# Shaping an antibody around a loop glutamate

A glutamate on a surface loop of the serine protease inhibitor from Lentinula edodes offers an antibody both a negative charge to pair with and a short hydrocarbon stem to rest against. This inhibitor is our target, and the binder is an antibody Fv. Every structure and binding effect here is computed rather than measured.

Target sequence: SLETGRYLIHNGNNIVSRNLAEDRSLNPKRIVLLEPTDKIQLTWIIEKSGDEYILNNRGAPTAHIEDHVFALLIHQEGATKWSIEAVPRHGRNAYIIKGSDGKGWVAPDKAGEQIIYRTLIVGPSEPPTFPLNQVFQIIKLE

Starting design: VH: QVQLVQSGAEVKKPGASVKVSCKAFGYINILLAIHWVRQAPGQGLEWVGWILLGYDIKRYAQKFQGRVTMTRDTSISTAYMELSRLRSDDTAVYYCARKNSPKISAFGSWGQGTMVTVSS VL: DIQMTQSPSSVSASVGDRVTIACQASQYINNRLNWYQQRPGKAPQLLIYAASSLQSGVPSRFSGSGSGTDFTLTINSLQPEDFATYYCQQSFESPGTFGGGTKLEIK

Predicted starting complex, target first:
């Protein structure tokens, strides 16, 4: 399981983070897929809370709103507690990020688009496999 | 439970605009959206879009992009749907609806509907 | 968008009959299927969510089944108040699309 700490989250060669350019409102901010960049502020703070996790990006915890993942700047009591399941068949740092009711994070087809919150597809094998757009690399930093 | 109450029936001419309101009563989860669904006479249900009451975050069905505007007034827990450049085939009952829980992906609460009639 | 096909478009039945209504998704949707009842002149009301879970206050004569692409709604002892149109809706992805409806007429 993951420890509380600092992490990078990727899907394929793309970075998962809040968008580099955001309006100045306090509305929830999109969690998006980004092309690789040198920007340092793309790291996550993952906080362990029992068997679940709070995923923070630039100080804002994430939540699902309808079919998408957002970071909450205010009213943060509404943050989602995520289950993060290791799927080592897909690699050493490979994970599925799940909410309740069988839904979880799904990477969109294109960089610039928002991370989707949708019912996850599970392959029929034992142990199961997952579509690659549901598998995230979560890599601990110091 | 959330109770949704909509504004009254409207009669409009082609080319005009209509604005329908949906007031939410009861416990309000700021992260649950008010959805708009319409039903032409004798026809099925068609999703129009959604807006959050607590934030200015919204999505519209592609068919209505450019003609629909969804707004809200958080102080009175009310969502609005405005449809412009009305045509006769926009004649329908317009419903607002909401999921009662983030864990149940189904519309457990519906407004009573607002009949919008577009005729010359 | 995921297309939802209901069949039949209408059905006539007598009080006490067992009626089934089918709903088919154009792609896999797991168990993410809801059923609504709409009585004439009224808003839709949720009957069943997640394919088979009864909404609070719905009589036990209603049941739902299925997963994947094929789903059914069953009414096991038709009552006069069940005269209505029934809609399925997928909740697997946005936009949550509705079936075309099945009108249930009591003989």
């Amino acid at each position: 399981s993951l420890e509380t700490g600092r992490y990078l989250i990727h899907n394929g060669n793309n970075i998962v983070s809040r968008n580099l350019a955001e309006d100045r409102s306090l509305n929830p901010k999109r969690i998006v897929l980004l092309e690789p960049t040198d920007k340092i502020q793309l790291t996550w703070i993952i906080e362990k809370s029992g068997d679940e996790y709070i995923l923070n990006n630039r100080g804002a915890p994430t939540a699902h709103i309808e079919d998408h993942v957002f970071a909450l700047l205010i009213h943060q009591e509404g943050a989602t507690k995520w289950s993060i399941e290791a799927v080592p068949r897909h690699g050493r740092n490979a994970y599925i990020i799940k909410g309740s009711d069988g839904k979880g994070w799904v990477a969109p087809d294109k960089a610039g688009e928002q991370i989707i919150y949708r019912t996850l597809i599970v392959g029929p094998s034992e142990p199961p496999t997952f579509p690659l757009n549901q598998v995230f690399q979560i890599i601990k930093l110091e | 439970q959330v109770q949704l109450v909509q504004s009254g029936a409207e009669v409009k001419k082609p080319g005009a605009s209509v604005k329908v309101s949906c007031k939410a009563f009861g416990y309000i989860n700021i992260l649950l959206a008010i959805h708009w669904v319409r039903q032409a006479p004798g026809q099925g249900l068609e999703w129009v879009g959604w807006i959050l009451l607590g934030y200015d975050i919204k999505r519209y069905a592609q068919k209505f992009q450019g003609r629909v505007t969804m707004t809200r007034d958080t102080s009175i827990s009310t969502a609005y749907m405005e449809l412009s450049r009305l045509r006769s085939d926009d004649t329908a009952v317009y419903y607002c609806a909401r999921k009662n829980s983030p864990k149940i992906s189904a519309f457990g609460s519906w407004g009573q509907g607002t009949m919008v009639t577009v005729s010359s | 968008d995921i297309q939802m096909t209901q069949s039949p478009s209408s059905v006539s039945a007598s009080v006490g009959d067992r009626v089934t209504i089918a709903c088919q998704a154009s792609q896999y949707i797991n168990n993410r299927l809801n059923w609504y009842q709409q009585r004439p002149g009224k808003a839709p009301q949720l009957l069943i969510y997640a394919a088979s879970s009864l909404q609070s206050g719905v009589p036990s004569r209603f049941s739902g089944s299925g997963s994947g692409t094929d789903f059914t709604l069953t009414i096991n002892s038709l009552q006069p108040e069940d005269f209505a149109t029934y809609y399925c809706q997928q909740s697997f992805e946005s936009p949550g699309t509705f079936g075309g409806g099945t009108k249930l007429e009591i003989k």

Binder residues carry H: or L: for the heavy or light chain, and target residues have no prefix. Numbering runs sequentially along each chain and follows no antibody scheme.

The glutamate is Glu66. It forms a salt bridge with H:Lys99 and a hydrogen bond with H:His35, while H:Ala33 and H:Trp50 lie against it.

## The heavy chain around Pro28 and Ile65

H:Tyr55, in CDR-H2, rests on Asn27, Pro28 and Ile74. What happens when H:Tyr55Phe removes its hydroxyl?

Prediction: The mutation comes out ahead and joins the template, the best design so far, on which each new step is built. Phenylalanine keeps the same neighbours. The ring apparently does the work, and a polar hydroxyl may be a burden beside proline and isoleucine.

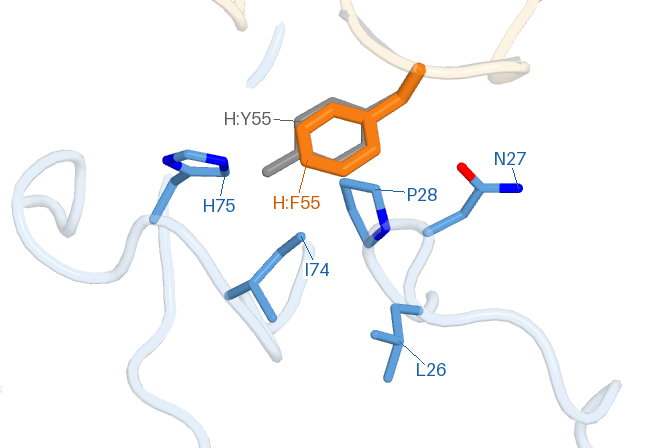
H:Tyr55Phe, with the old side chain in gray, the new one in orange, and target residues Leu26, Asn27, Pro28, Ile74 and His75 in blue. The close-ups each come from a single predicted structure, whose polar contacts are dashed; the text goes by what most predictions agree on, which may be fewer bonds.

H:Asn29, in CDR-H1, has no lasting contact with the target. What does an aromatic ring do here, through H:Asn29Phe?

Prediction: The effect is about neutral, and the template stays. The ring finds no steady partner either, which probably explains the indifference, although contacts with Ser100 and Thr119 drop away elsewhere.

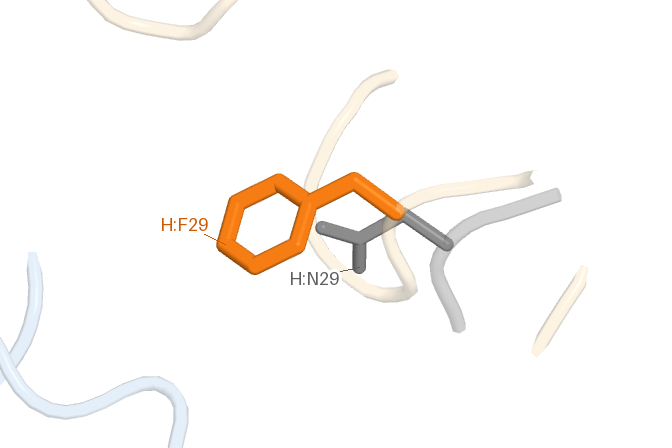
H:Asn29Phe, with no target residue near enough to draw.

H:Leu31 sits against Ile65 and Leu72. How does H:Leu31Asn fare, with a side chain of similar size but polar character?

Prediction: Binding is expected to be weaker, so leucine remains. Asparagine only grazes those hydrophobic residues, and the backbone hydrogen bond between H:Asp56 and Asn27 disappears. The likely cost is nonpolar contact surrendered with no hydrogen bond in return.

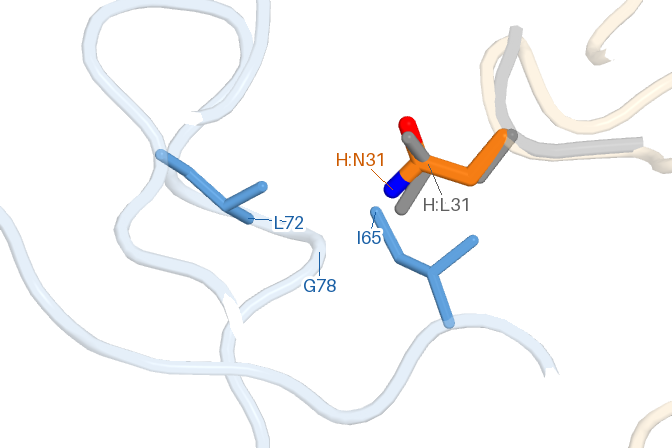
H:Leu31Asn beside Ile65, Leu72 and Gly78.

H:Ile57 meets Asn27, Pro28 and Phe70. What follows if H:Ile57Trp presents them with a broad indole ring?

Prediction: The mutation is strongly deleterious and is dropped. The binder cannot be placed reliably on the target, so there are no new contacts to interpret. The added bulk may disturb the fit of CDR-H2, but that is conjecture.

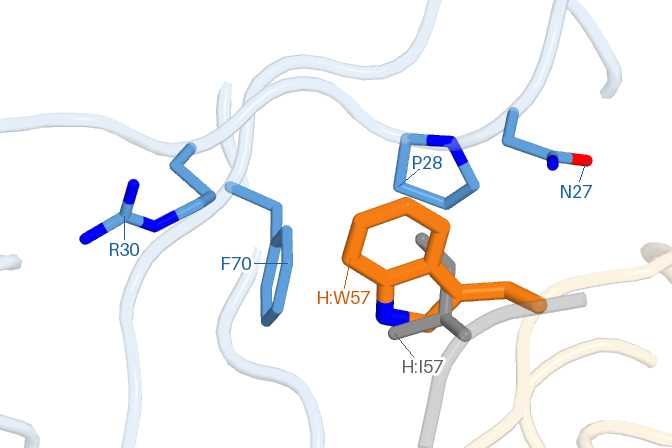
H:Ile57Trp with Asn27, Pro28, Arg30 and Phe70.

H:Leu52 leans on Ile65, a strand residue. Does it matter if H:Leu52Phe makes this hydrophobic side chain aromatic?

Prediction: This design falls behind, and the template keeps leucine. The binder adopts a different pose, with the phenylalanine against Thr37, Asp38 and Ile40. That relocation suggests the ring is poorly suited to the original seat on Ile65.

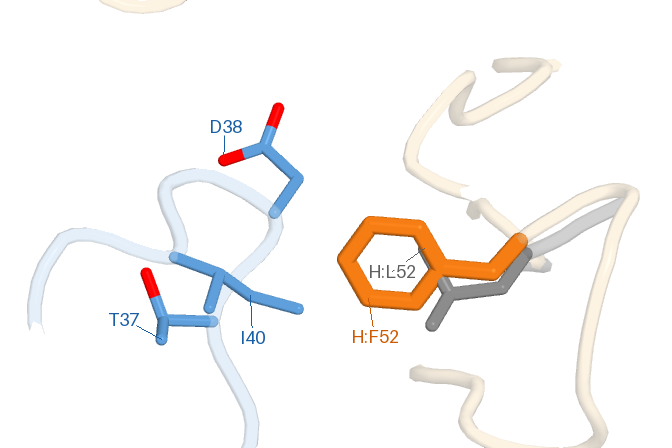
H:Leu52Phe near Thr37, Asp38 and Ile40, with the old binder superimposed on the new pose.

## Glu66 and the surface around Asp101

H:His35 hydrogen-bonds to Glu66, H:Ile57 covers Asn27, Pro28 and Phe70, and H:Lys103 touches Ser100. L:Arg32 hydrogen-bonds to Thr119 and the Asp101 backbone. What comes of combining H:His35Asn, H:Ile57Trp, H:Lys103Asn and L:Arg32His?

Prediction: The effect is strongly negative, and none is kept. H:Asn103 bonds to Ser100, L:His32 holds Thr119 but not Asp101, and H:Trp57 lies on Ile65 and Phe70. Glu66 loses its contacts with both H:35 and H:Ala33. That loss and the tryptophan are plausible culprits, but this step cannot separate them.

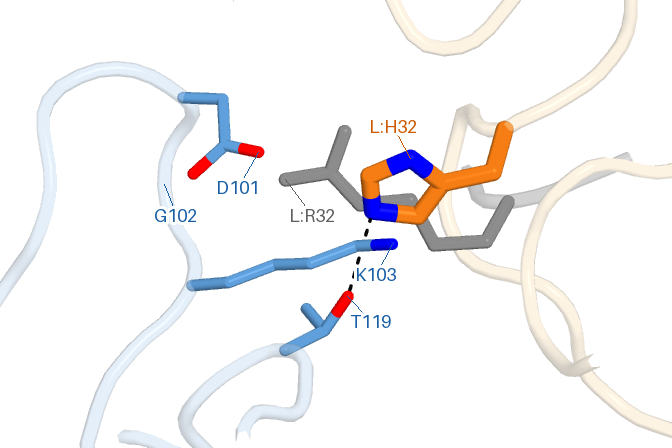
L:Arg32His with target residues Asp101, Gly102, Lys103 and Thr119.

H:Pro102, in CDR-H3, only brushes His64. What should we expect from H:Pro102Thr?

Prediction: Modelled binding is stronger, and threonine enters the template. Its contact with His64 is just as faint, so the contacts do not explain the gain. Freeing the backbone from proline's ring might let the loop settle more comfortably.

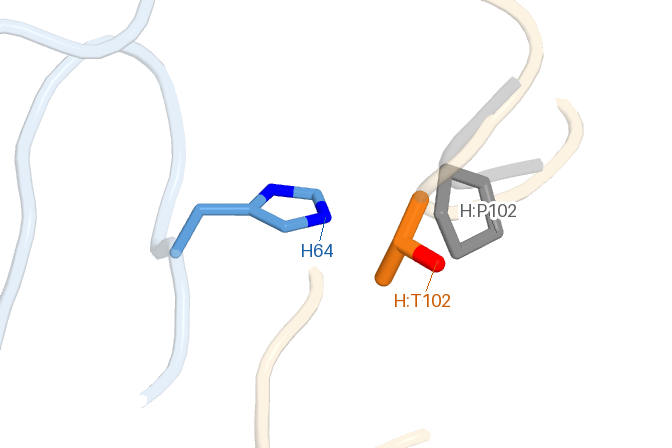
H:Pro102Thr next to His64.

H:Leu31 now touches Ile65, Leu72 and Gly78, while H:Ile57 still meets Asn27, Pro28 and Phe70. L:Asn30 rests on Thr119, and L:Arg32 bonds to Thr119 and forms a salt bridge with Asp101. Where do H:Leu31Asn, H:Ile57Leu, L:Asn30Ile and L:Arg32Gln together take us?

Prediction: The combination comes out slightly ahead, and all four mutations pass into the template. H:Asn31 hydrogen-bonds to the Gly78 backbone, H:Leu57 lies against Pro28, Ile65 and Phe70, and L:Ile30 spans Thr119 and Ile121. L:Gln32 lets go of Asp101 but keeps the bond to Thr119.

Recall that H:Leu31Asn alone is predicted to be deleterious in the earlier template. Here its amide has a partner, which may offset the cost, or the new hydrophobic contacts elsewhere may be carrying it. No single mutation can claim the credit.

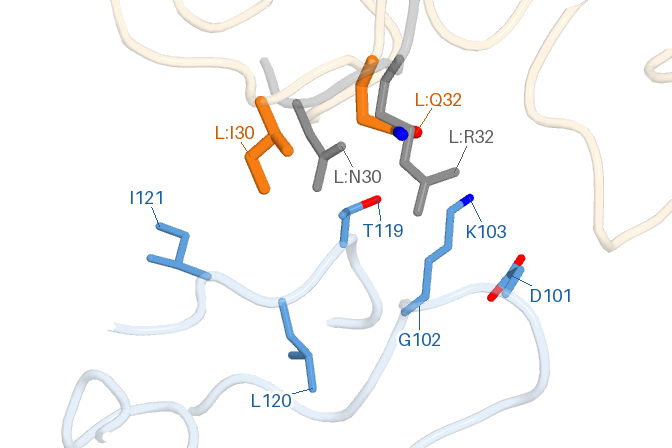
L:Arg32Gln and L:Asn30Ile with target residues including Asp101, Lys103, Thr119 and Ile121.

## CDR-H2 and its neighbouring loops

H:Gly54 has neither a side chain nor a steady target contact. What does H:Gly54Tyr change?

Prediction: Computed binding is about the same, and glycine stays. The tyrosine merely skims His75, probably burying too little surface to matter. A salt bridge appears between H:Arg59 and Asp67 without evident net benefit.

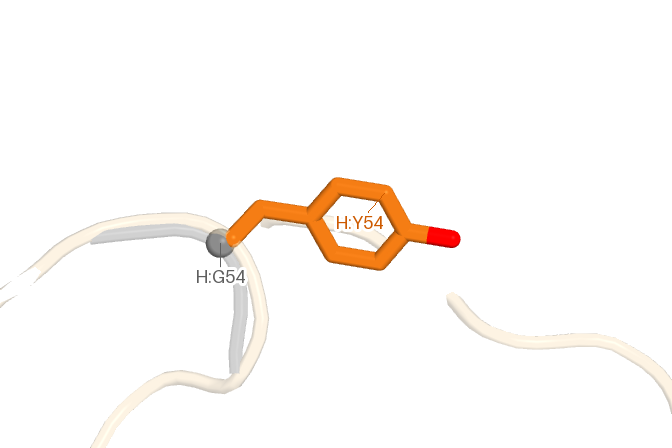
H:Gly54Tyr, with no target residue within drawing range.

H:Leu52 contacts Ile65, H:Lys58 has no steady partner, H:Lys103 hardly reaches Ser100 and Asp101, and L:Ile30 covers Thr119 and Ile121. How do H:Leu52Val, H:Lys58Met, H:Lys103Asp and L:Ile30Ser add up?

Prediction: The set is roughly neutral and is not adopted. H:Asp103 hydrogen-bonds to His64, Ser100 and Tyr117 and makes a backbone hydrogen bond with the target's Lys103. Meanwhile the smaller H:Val52 and L:Ser30 scarcely reach Ile65 and Thr119, respectively, and H:Met58 remains unengaged. Polar gains and packing losses may cancel.

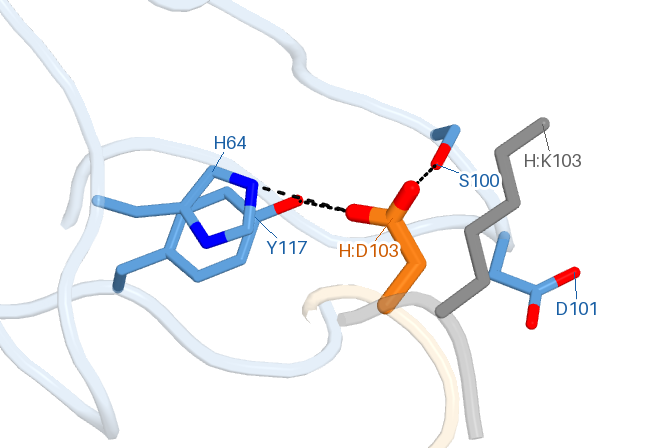
H:Lys103Asp among His64, Ser100, Asp101 and Tyr117.

Consider H:Leu52 on Ile65 again. What does H:Leu52Trp do by itself?

Prediction: It is deleterious, leaving the template as it is. Tryptophan reaches both Ile65 and Glu66, but H:Ile30 loses His75 and H:Asn31 loses its bond to Gly78. A large ring here seems to unsettle the surrounding interface, which also fits the phenylalanine result.

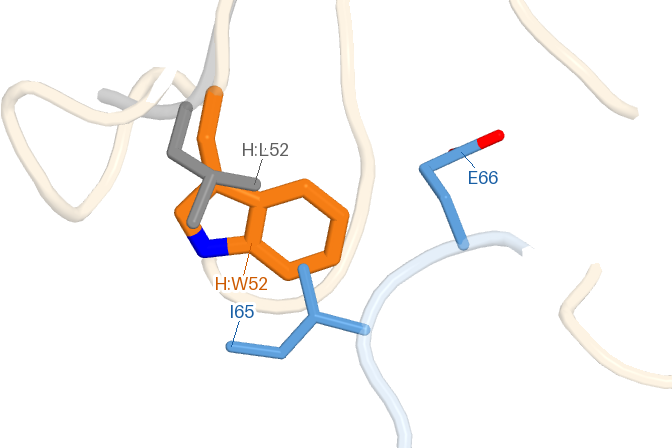
H:Leu52Trp beside Ile65 and Glu66.

## The charged residues Glu66, Lys103 and Arg118

H:His35 bonds to Glu66 and L:Gln32 to Thr119. L:Ile30 lies on Thr119 and Ile121, and L:Phe92 on Arg118 and Ile121. What is the joint effect of H:His35Arg, L:Ile30Met, L:Gln32His and L:Phe92Met?

Prediction: The design lands far behind and is set aside. H:Arg35 forms a salt bridge with Glu66, but H:Lys99 loses its own and sits near the target's Lys103, a like charge. L:His32 retains Thr119, while neither methionine holds Ile121 and the bridge from L:Glu93 to Arg118 breaks. Arginine may simply displace an existing partner of Glu66, though the light-chain mutations could matter as much.

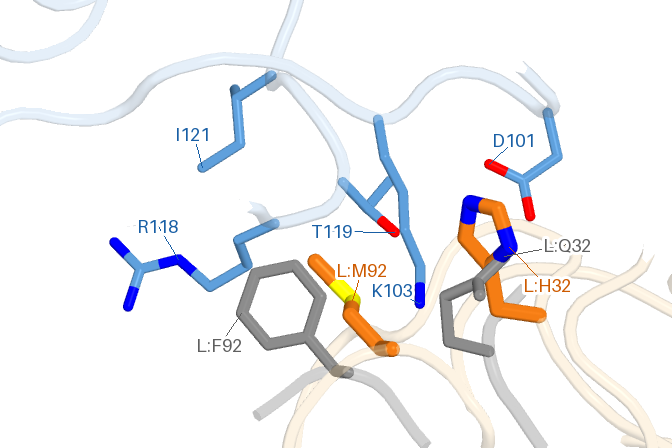
L:Phe92Met and L:Gln32His with target residues Asp101, Lys103, Arg118, Thr119 and Ile121.

H:Lys103 makes only glancing contact with Ser100 and Asp101. What if H:Lys103Gly removes the side chain altogether?

Prediction: The designs come out about level, so lysine is retained. Glycine makes a backbone hydrogen bond with the target's Lys103, while H:Asn31 loses Gly78 and H:Leu57 loses Ile65. The binder's lysine side chain probably contributes little.

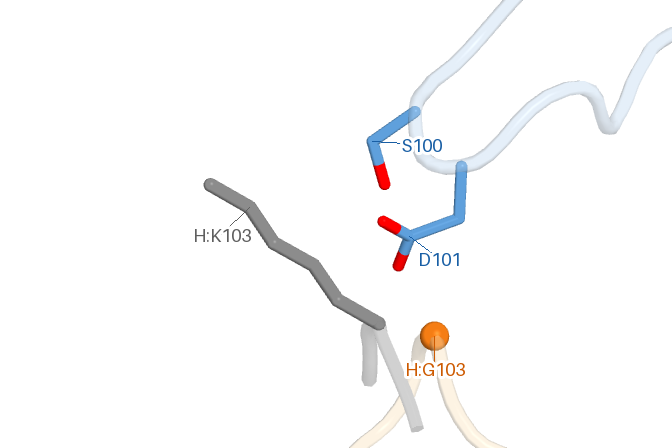
H:Lys103Gly near Ser100 and Asp101.

## The aromatic rings of CDR-H2

H:Trp50 lies against Glu66. How does the design respond when H:Trp50Arg offers that glutamate a positive charge?

Prediction: The effect is negative, and tryptophan keeps its place. Arginine forms no salt bridge and only brushes Glu66 and Asp67, while hydrogen bonds to Gly78 and Asn27 vanish elsewhere. The rigid indole likely supplies a shape that a flexible charged chain cannot.

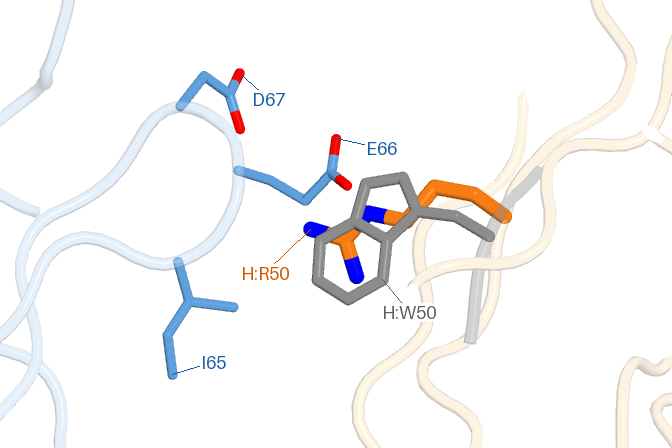
H:Trp50Arg with Ile65, Glu66 and Asp67.

H:Phe55 stretches across Asn27, Pro28, Ile74 and His75. What does H:Phe55Val do, with its compact hydrophobic side chain?

Prediction: Computed binding is weaker, and phenylalanine stays. Valine keeps Pro28 and Ile74 but misses Asn27 and His75. Taken with the tyrosine result, this suggests that the patch suits a side chain both broad and nonpolar.

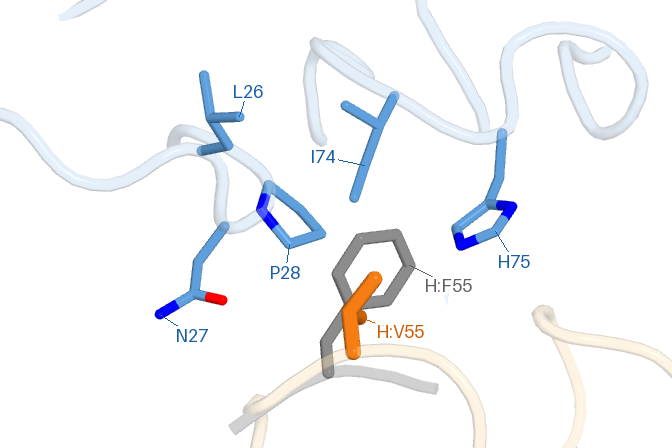
H:Phe55Val with Leu26, Asn27, Pro28, Ile74 and His75.

## The whole interface

The best design overall carries H:Leu31Asn, H:Tyr55Phe, H:Ile57Leu, H:Pro102Thr, L:Asn30Ile and L:Arg32Gln. It comes out far ahead of the starting design in the prediction, and its interface is modelled with confidence.

Final design: VH: QVQLVQSGAEVKKPGASVKVSCKAFGYININLAIHWVRQAPGQGLEWVGWILLGFDLKRYAQKFQGRVTMTRDTSISTAYMELSRLRSDDTAVYYCARKNSTKISAFGSWGQGTMVTVSS VL: DIQMTQSPSSVSASVGDRVTIACQASQYIINQLNWYQQRPGKAPQLLIYAASSLQSGVPSRFSGSGSGTDFTLTINSLQPEDFATYYCQQSFESPGTFGGGTKLEIK

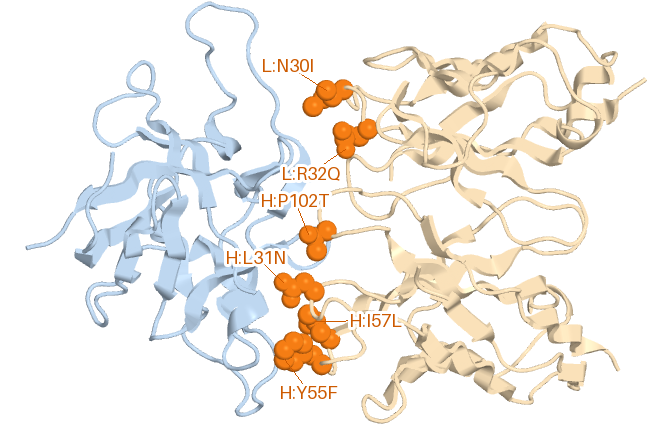
The final complex, with the target in pale blue, the binder in pale orange, and side chains that differ from the start as orange spheres.

What, then, does this target want? The predictions favor keeping Glu66 surrounded by H:Ala33, the hydrogen-bonding H:His35, the broad H:Trp50 and the positive H:Lys99. Next to that centre, they favor phenylalanine at H:55 and medium-sized aliphatic side chains at H:52 and H:57, over Pro28, Ile65 and Phe70. Threonine is preferred to proline at H:102, while H:29, H:54 and H:103 appear tolerant of the changes tried.

On the light chain, the favored design covers Ile121 with hydrophobic L:Ile30 and L:Phe92, bonds to Thr119 through L:Gln32, and pairs L:Glu93 with Arg118. The choices at L:30, L:32, H:31 and H:57 have support only as a group.

The predictions argue against aromatic rings at H:52, tryptophan at H:57, a small side chain at H:55, and a polar residue at H:31 that lacks a partner. They also discourage replacing Glu66's existing neighbours with arginine, since an opposite charge appears to be no substitute for a close fit.